Engineer: The target is a blue (type 1) copper domain-containing protein from Halobacteria: MSSDTHSRRSVLRQSGIGVAGGMSVLAGCLGGLSGSSGPTVTMTGDLRFDPAEVTIESGETVTWENESGAPHTASAYEESLPEDAAYFASGGYESEQAVRQSTSARGFLERGDTYQYTFEVTGTYRYFCLPHEENGMIGAIVVE

The starting design is a 69-residue minibinder: DAIAEVRRLLRERLEEVLRRLDESAERGKIPPSDAVFAHMTVYQMRERGNYDGLTRADAERFLRIVERL

The predicted pose of the binder on its target:
């Protein structure tokens, strides 16, 4: 169980690519420059994604931030993904099965941790918090 | 109060609970998701001393898991 990837590094404020066109010298690479900023979804102590549904344009980056003391995850429902969309999950899991079969805390965000993902393929992405799915902690990103 | 009960249990018997969780998970006696959830609960108590964010729903789930160990 390594938390070495996405939880605490500001480097993860990247855009989907944008860096090649980065007008600021490496400011984007070093400062976590996003090619397109997007909304923040808060993960709450009431076991919810807030807002539960967000609409963004293709190429925008969503940031999930856990404001509560309860650990949370964000993992896509794989079978509902738009055609050709890649799987996304905090912790970098490559499939919903991997998320659900994991015995690791890798995807968990603690208070103050963030997870970012840049959405390119249009469509609706439904996702859930693994420990709190049974409590209704489910959200959606609508990419237009 | 389920929150108080979890805190008392882990304050008093943390190592025993952790050992039983590990044993049950290794034997396949509890679902992987329950094992991860329960370990995270123990971790938060151990590392943070109190797990201030423990909700009633999570406390109740934790107690159900422990009762089956």
């Amino acid at each position: 169980m390594s938390s070495d990837t996405h939880s605490r590094r500001s480097v993860l404020r990247q855009s989907g690519i944008g860096v090649a066109g980065g007008m600021s010298v490496l400011a984007g690479c070093l400062g976590g420059l996003s090619g397109s900023s997007g909304p923040t979804v808060t993960m709450t102590g009431d076991l919810r994604f807030d807002p539960a549904e967000v609409t963004i344009e293709s190429g925008e980056t969503v940031t999930w931030e856990n404001e509560s003391g309860a650990p949370h995850t964000a993992s896509a429902y794989e079978e509902s993904l738009p055609e050709d969309a890649a799987y996304f999950a905090s912790g970098g899991y490559e499939s919903e099965q991997a998320v659900r079969q994991s015995t690791s805390a890798r995807g968990f965000l603690e208070r103050g941790d963030t997870y970012q993902y840049t959405f390119e393929v249009t469509g609706t992405y439904r996702y859930f918090c693994l420990p709190h799915e049974e409590n209704g902690m489910i959200g959606a990103i609508v990419v237009e | 109060d389920a929150i108080a009960e979890v805190r008392r249990l882990l304050r008093e018997r943390l190592e025993e609970v952790l050992r039983r969780l590990d044993e049950s998970a290794e034997r396949g006696k509890i679902p992987p998701s329950d094992a991860v959830f329960a370990h995270m609960t123990v971790y938060q108590m151990r590392e943070r001393g109190n797990y201030d964010g423990l909700t009633r729903a999570d406390a109740e789930r934790f107690l159900r898991i422990v009762e089956r160990l």

How does it sit?

Analyst: On binder helix 2, Val36 rests against target Thr103 and Phe108, Phe37 against Pro131, and Met40 against Pro71, Ala105 and Phe108. Binder Gln44 and Tyr51 also meet Pro71, and Arg48 forms a salt bridge with target Glu110. On helix 3, Asp58 hydrogen-bonds to target His132, and Arg61 to the Pro131 backbone. All structures and effects on binding here are computed, not measured.

Engineer: The starting design is our first reference. Phe37Lys replaces the ring on target Pro131, and Ala57Val alters a helix 3 residue grazing target Asn135. What happens to binding?

Analyst: It likely goes down. No reliable pose emerges, perhaps because a charged lysine suits the nonpolar proline poorly, though either mutation could be responsible.

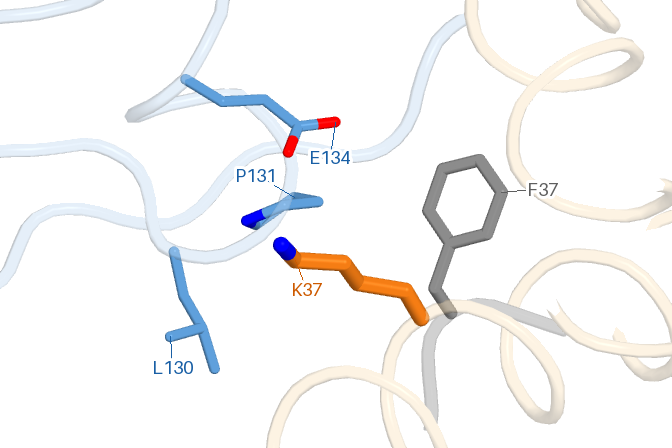
Phe37Lys near target Leu130, Pro131 and Glu134, with the old side chain gray, the new one orange and target residues blue. Throughout, dashed lines are the polar contacts of just the one model drawn; only those that persist from model to model count as bonds in the text.

Engineer: Next come Gln44Met, Thr55Ala, Arg61Gly and Arg64Lys. Gln44 meets target Pro71 and Arg61 bonds to Pro131, while Thr55 brushes target Gly45 and Leu47, and Arg64 brushes Glu134. Does binding go down?

Analyst: Yes, it is predicted to, and placement is uncertain. Glycine cannot make arginine's side-chain hydrogen bond and may loosen helix 3, but its effect isn't isolated.

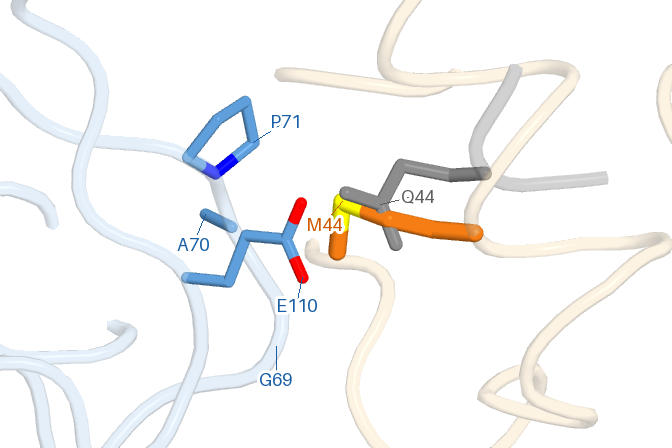
Gln44Met beside target Gly69, Ala70, Pro71 and Glu110.

Engineer: Pro32Ile changes a helix 2 residue skimming target Arg100 through Thr103, and Tyr51Phe a loop residue on target Pro71. Where does this land relative to the reference?

Analyst: Below it in predicted binding. With no trustworthy pose, the contacts don't explain why.

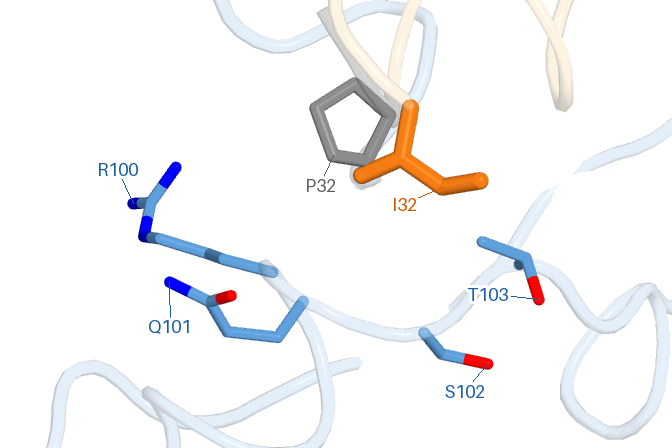
Pro32Ile laid onto the earlier pose, with target Arg100 through Thr103.

Engineer: Thr55Asn alters the loop near target Gly45 and Leu47, and Arg61Tyr replaces the arginine bonded to target Pro131. Would you expect them to destabilise the complex?

Analyst: Yes, it is likely destabilised, with no clear docking position. Both trials replacing Arg61 fare worse, suggesting its hydrogen bond matters, although both also change Thr55.

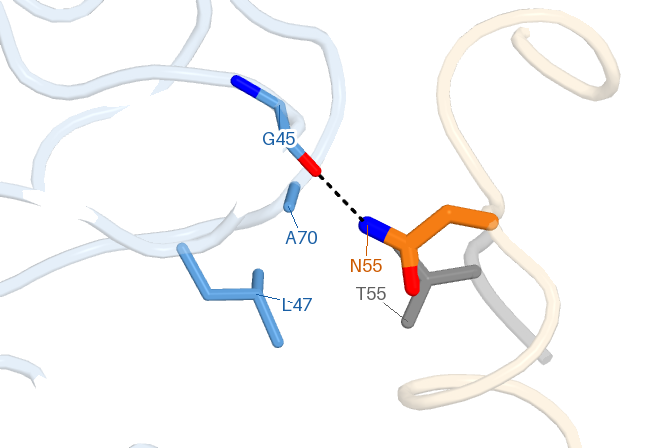
Thr55Asn with target Gly45, Leu47 and Ala70.

Engineer: On helix 2, Ala35 has no steady contact and Phe37 lies on target Pro131. Do Ala35Tyr and Phe37Met sacrifice binding strength?

Analyst: No, predicted strength improves greatly, and this becomes the reference. Tyr35 rests on target Thr103, while Met37 reaches Pro71, Phe108 and Pro131. Binder Ser33 gains target Leu130, and Val36 gains Ala105. Gln44 and Tyr51 leave target Pro71, with Gln44 now bonding to the Gly69 backbone. Flexible methionine may fit this nonpolar patch better than a rigid ring while tyrosine widens the interface, but their contributions can't be separated.

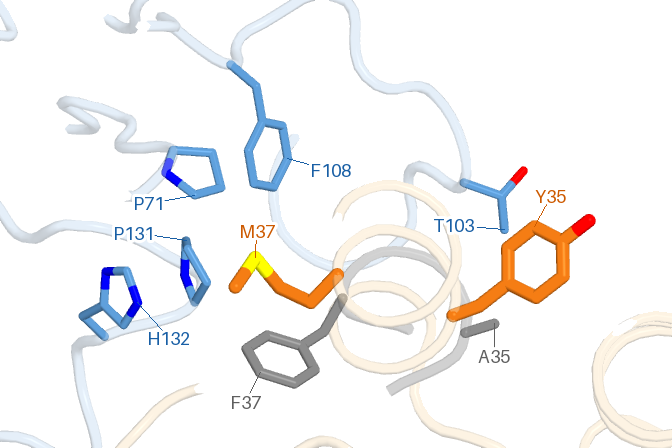
Phe37Met and Ala35Tyr with target Pro71, Thr103, Phe108, Pro131 and His132.

Engineer: Asp58 and Arg61 lean on and hydrogen-bond to target His132 and Pro131, respectively. Explain whether Asp58Asn with Arg61Lys gains or loses affinity.

Analyst: It loses a great deal of predicted affinity. The binder sits differently, and neither new residue holds a contact. Though conservative, these mutations remove aspartate's charge and arginine's branched tip, which those bonds may need.

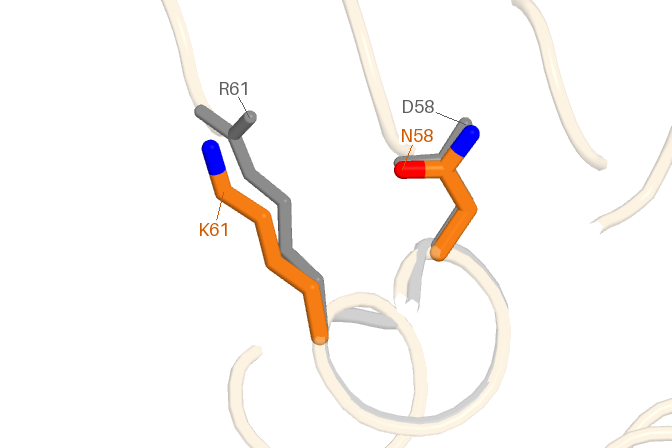
Asp58Asn and Arg61Lys, with the old binder laid onto the new pose and no target residue close enough to draw.

Engineer: Ser33 touches target Leu130, and Thr55 now grazes target Gly45 and Ala70. What happens to binding with Ser33Val and Thr55Pro?

Analyst: It likely goes up sharply, making this the reference. Val33 covers target Leu130 and Pro131, Pro55 nestles against target Leu47 and Ala70, and Arg61 adds a salt bridge to target Glu134. Both mutations put nonpolar side chains against nonpolar surfaces, which probably helps, and proline may also stiffen the loop.

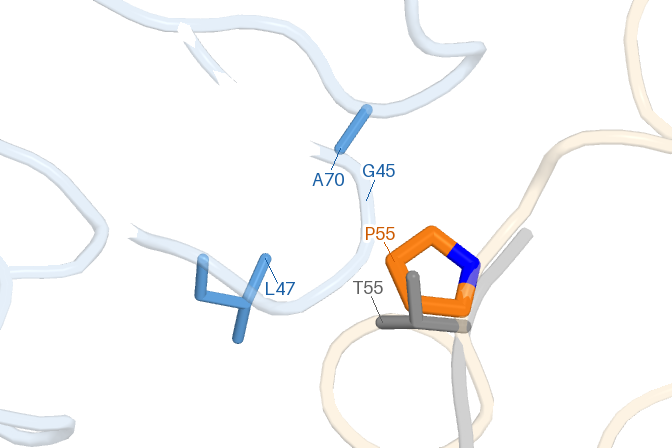
Thr55Pro with target Gly45, Leu47 and Ala70.

Engineer: Val36 sits against target Thr103, Ser104, Ala105 and Phe108, and loop residue Gly53 skims target Gly69, Ala70 and Arg111. Where does Val36Tyr with Gly53Ser land?

Analyst: Below the reference, by prediction. Tyr36 reaches target Pro71 and bonds to Glu110 but gives up Thr103 and Ser104, while Ser53 has no steady partner. Binder Asp52 gains contacts, but Tyr35 loses target Thr103 and Met37 loses Phe108. The bulky ring may nudge helix 2 out of its fit.

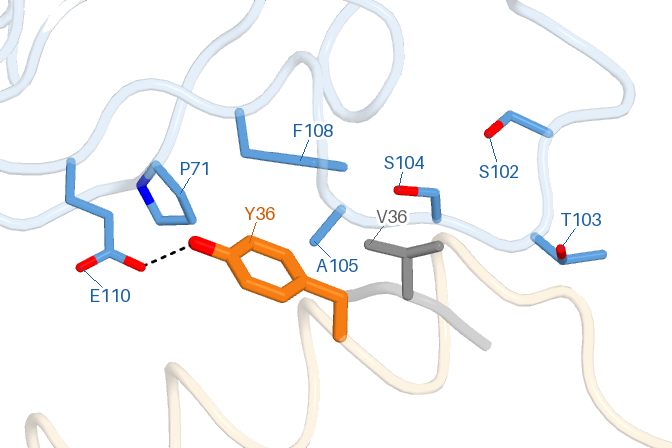
Val36Tyr with target Pro71, Ser102 through Ala105, Phe108 and Glu110.

Engineer: Pro32 now rests on target Gln101, and Met40 on target Pro71, Phe108 and Glu110. Do Pro32Leu and Met40Lys sacrifice strength?

Analyst: Yes, modelled strength falls. The pose changes: Leu32 takes over the target's Pro71 and Phe108 patch, while Lys40 bonds to the backbone of target Val99 and Ser102. That patch may prefer a nonpolar partner to a charged one.

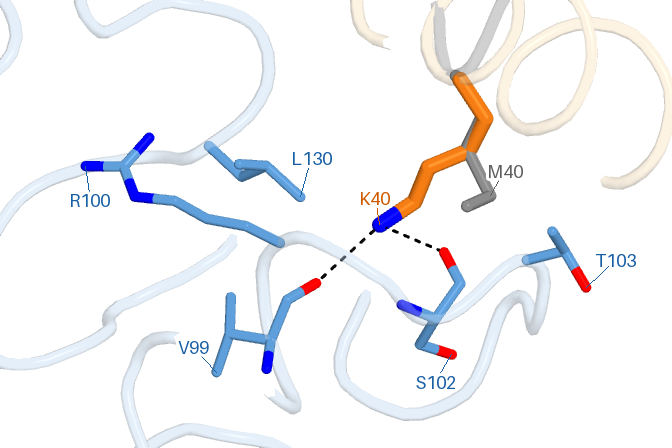
Met40Lys, with the old binder laid onto the new pose, near target Val99, Ser102 and Leu130.

Engineer: Val33Ser changes the residue on target Leu130 and Pro131, and Met40Ile the one on Pro71, Phe108 and Glu110. Is affinity gained or lost?

Analyst: Predicted affinity is lost. Ser33 keeps only target Leu130, and Ile40 keeps Pro71 and Phe108 but not Glu110. Losing valine's nonpolar cover on Pro131 is a plausible cause, though not an isolated one.

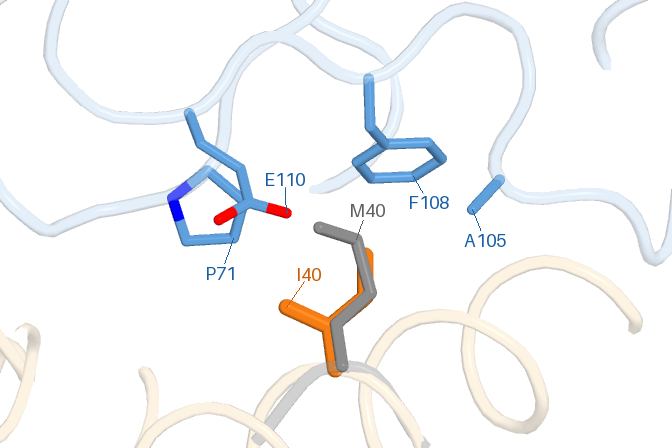
Met40Ile with target Pro71, Ala105, Phe108 and Glu110.

Engineer: Take Pro32Asn, Val33Ile, Val36Ala and Asp58Leu. On the target, the old residues meet Gln101, the Leu130 and Pro131 pair, the Thr103 to Phe108 loop, and His132, respectively. What happens to binding?

Analyst: It likely drops steeply, with no dependable pose. Leucine cannot make aspartate's hydrogen bond and alanine fills less space than valine, so several losses may add up.

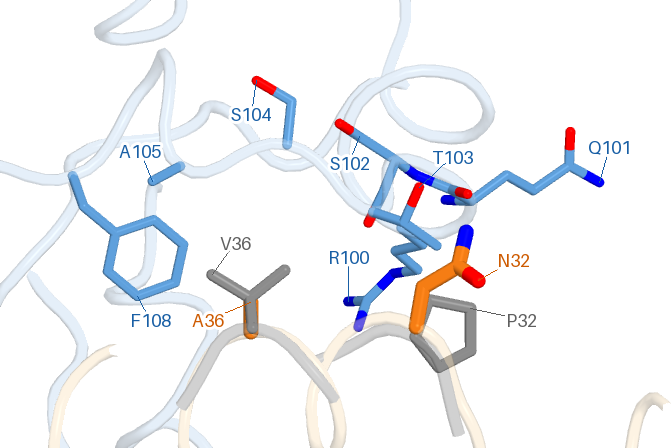
Pro32Asn and Val36Ala laid onto the earlier pose, with target Arg100 through Ala105 and Phe108.

Engineer: Pro32Leu and Asp58Ser replace the partners of target Gln101 and His132. Does binding go down?

Analyst: Yes, a large fall is predicted, and the pose is unresolved. Serine may be too short to reach His132. Every Asp58 replacement so far accompanies a large loss, though none comes alone.

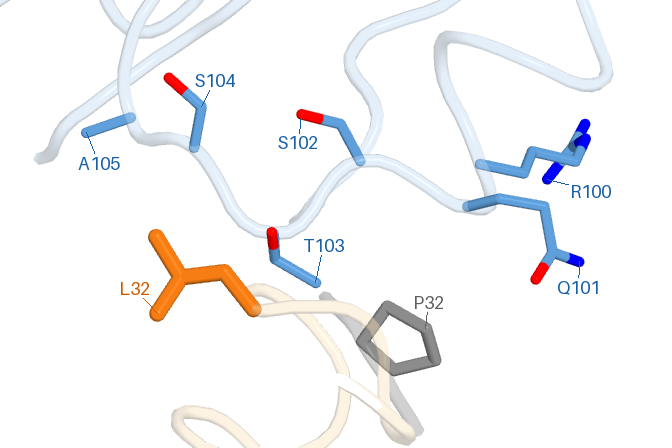
Pro32Leu with target Arg100 through Ala105.

Engineer: Now Leu14Gly, Met40Ile, Gln44Arg and Tyr51Leu. Leu14, in helix 1, and Tyr51 lack steady contacts. Met40 lies on target Pro71, Phe108 and Glu110, and Gln44 only brushes Gly69, Pro71 and Glu110. Where does this land?

Analyst: Above the reference in predicted binding, so all four carry forward. Arg44 hydrogen-bonds to the target's Gly69 backbone and forms a salt bridge with Glu110. Ile40 keeps target Pro71 and Phe108, while Gly14 and Leu51 hold no contacts. Arginine's reach and charge are the likeliest explanation, since Met40Ile also appears in a losing trial.

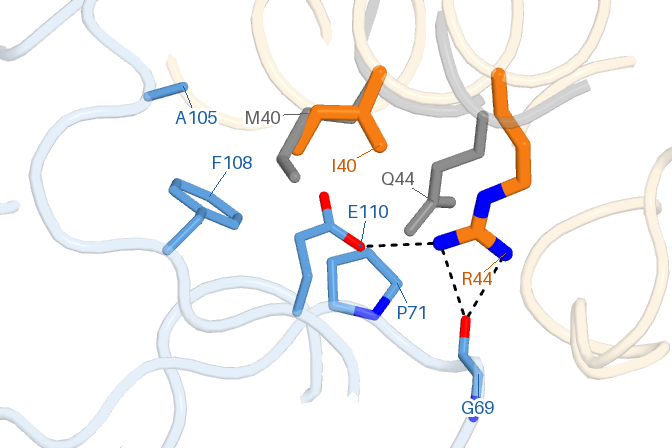
Met40Ile and Gln44Arg with target Gly69, Pro71, Ala105, Phe108 and Glu110.

Engineer: Val33 covers target Leu130 and Pro131, and Ile40 covers Pro71 and Phe108. Would Val33Met with Ile40Thr destabilise the complex?

Analyst: Yes, likely severely, and no convincing pose remains. Threonine brings a hydroxyl to a nonpolar patch, and methionine may be too long for valine's place.

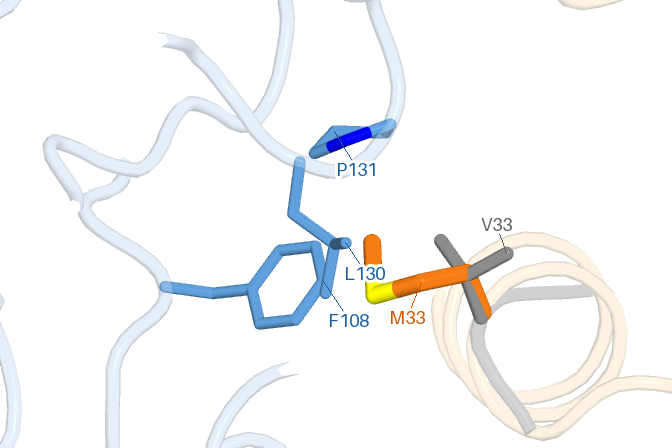
Val33Met laid onto the earlier pose, with target Phe108, Leu130 and Pro131.

Engineer: Tyr35 rests on target Thr103, and Met37 on Pro71, Phe108 and Pro131. Do Tyr35Ser and Met37Lys sacrifice strength?

Analyst: Yes, predicted strength falls heavily, and the binder can't be placed reliably. Serine lacks the ring's packing surface, and burying lysine's charge is probably costly, consistent with the Phe37Lys trial.

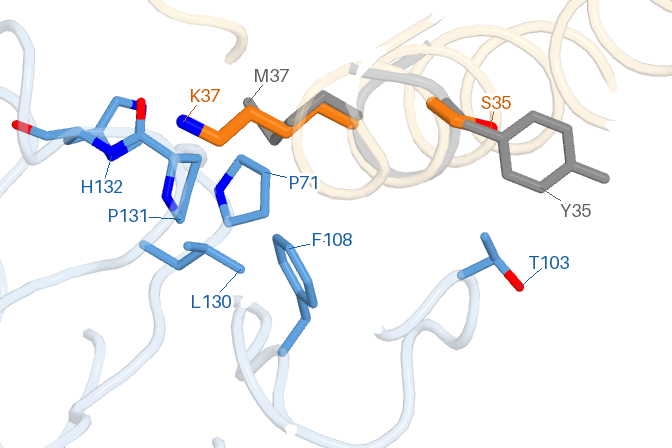
Met37Lys and Tyr35Ser laid onto the earlier pose, with target Pro71, Thr103, Phe108 and Pro131.

Engineer: Neither loop residue Pro31 nor helix 2 residue His39 steadily touches the target. Explain whether Pro31Glu with His39Arg gains or loses affinity.

Analyst: Neither; computed affinity is about the same, and the reference stays. The new residues also lack contacts, which probably explains why their charges are tolerated.

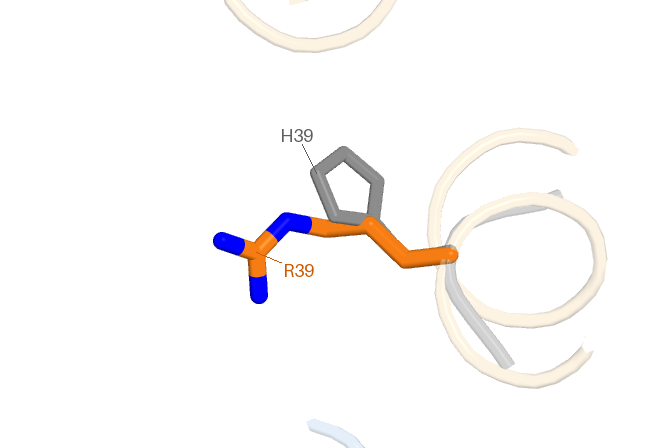
His39Arg, with no target residue close enough to draw.

Engineer: His39Arg returns at that contact-free position, with Arg48Glu, where the arginine now just grazes target Glu110. What happens to binding?

Analyst: It likely stays put, and the reference is unchanged. Neither new residue engages the target. Binder Arg48 may be dispensable because Arg44 already pairs with Glu110.

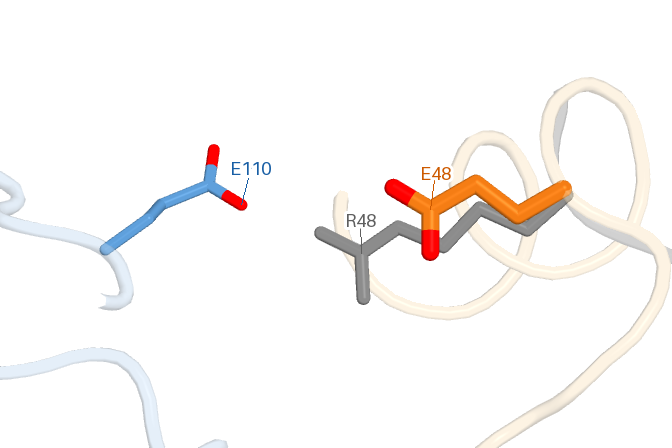
Arg48Glu with target Glu110.

Engineer: Consider Val33Glu, Val36Thr, Met37Phe and Asp58Gly. Val33 meets target Leu130 and Pro131, Val36 the Thr103 to Phe108 loop, Met37 the Pro71, Phe108 and Pro131 patch, and Asp58 bonds to His132. Does binding go down?

Analyst: Yes, it is expected to fall a long way, with no credible pose. Two nonpolar contacts turn polar and the His132 partner disappears, either of which could hurt, as could the returning ring.

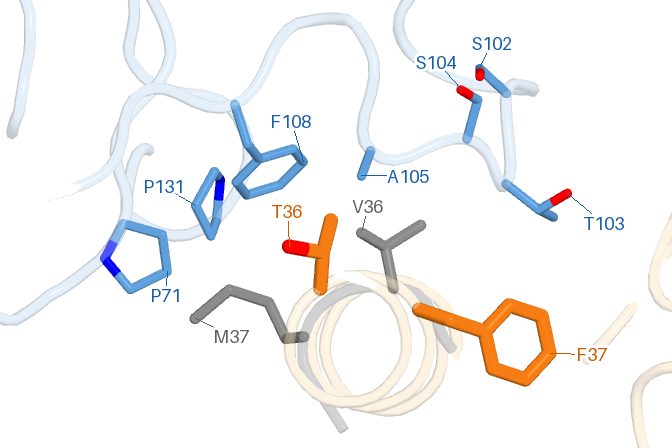
Val36Thr and Met37Phe with target Pro71, Ser102 through Ala105, Phe108 and Pro131.

Engineer: Which design is best overall?

Analyst: The one carrying Leu14Gly, Ser33Val, Ala35Tyr, Phe37Met, Met40Ile, Gln44Arg, Tyr51Leu and Thr55Pro. Its interface is confidently modelled, and its predicted binding is far better than the starting design's.

Its sequence is: DAIAEVRRLLRERGEEVLRRLDESAERGKIPPVDYVMAHITVYRMRERGNLDGLPRADAERFLRIVERL

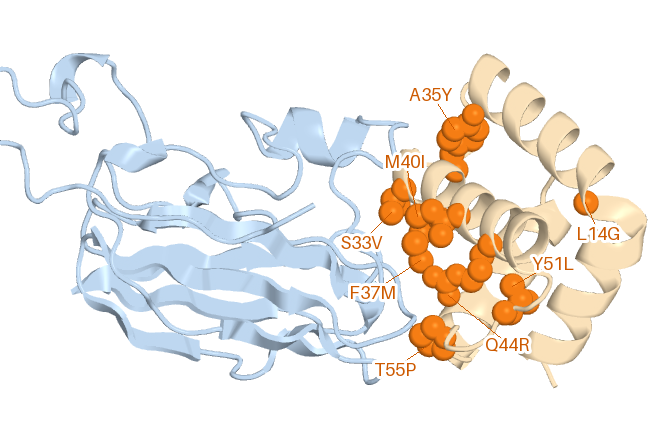
The whole final complex, with the target pale blue, the binder pale orange and side chains that differ from the start as orange spheres.

Engineer: What does this target want from a binder?

Analyst: The predictions favor medium-sized nonpolar side chains along helix 2: Val33 on target Leu130 and Pro131, Val36 on the Thr103 to Phe108 loop, and Met37 and Ile40 on target Pro71 and Phe108. At the edges, binder Pro32 meets target Gln101, Tyr35 meets Thr103, and Pro55 meets Leu47 and Ala70.

Around that core they favor charged hydrogen-bonding partners: Arg44 for target Gly69 and Glu110, Asp58 for target His132, Arg61 for target Pro131 and Glu134, and Arg64 for Glu134 too. Binder positions 31, 39 and 48 appear tolerant.

They disfavor polar or charged residues at binder positions 33, 37 and 40, a bulky ring at 36, and replacing Pro32, Asp58 or Arg61. Every trial combines mutations, so each single-position preference remains an inference.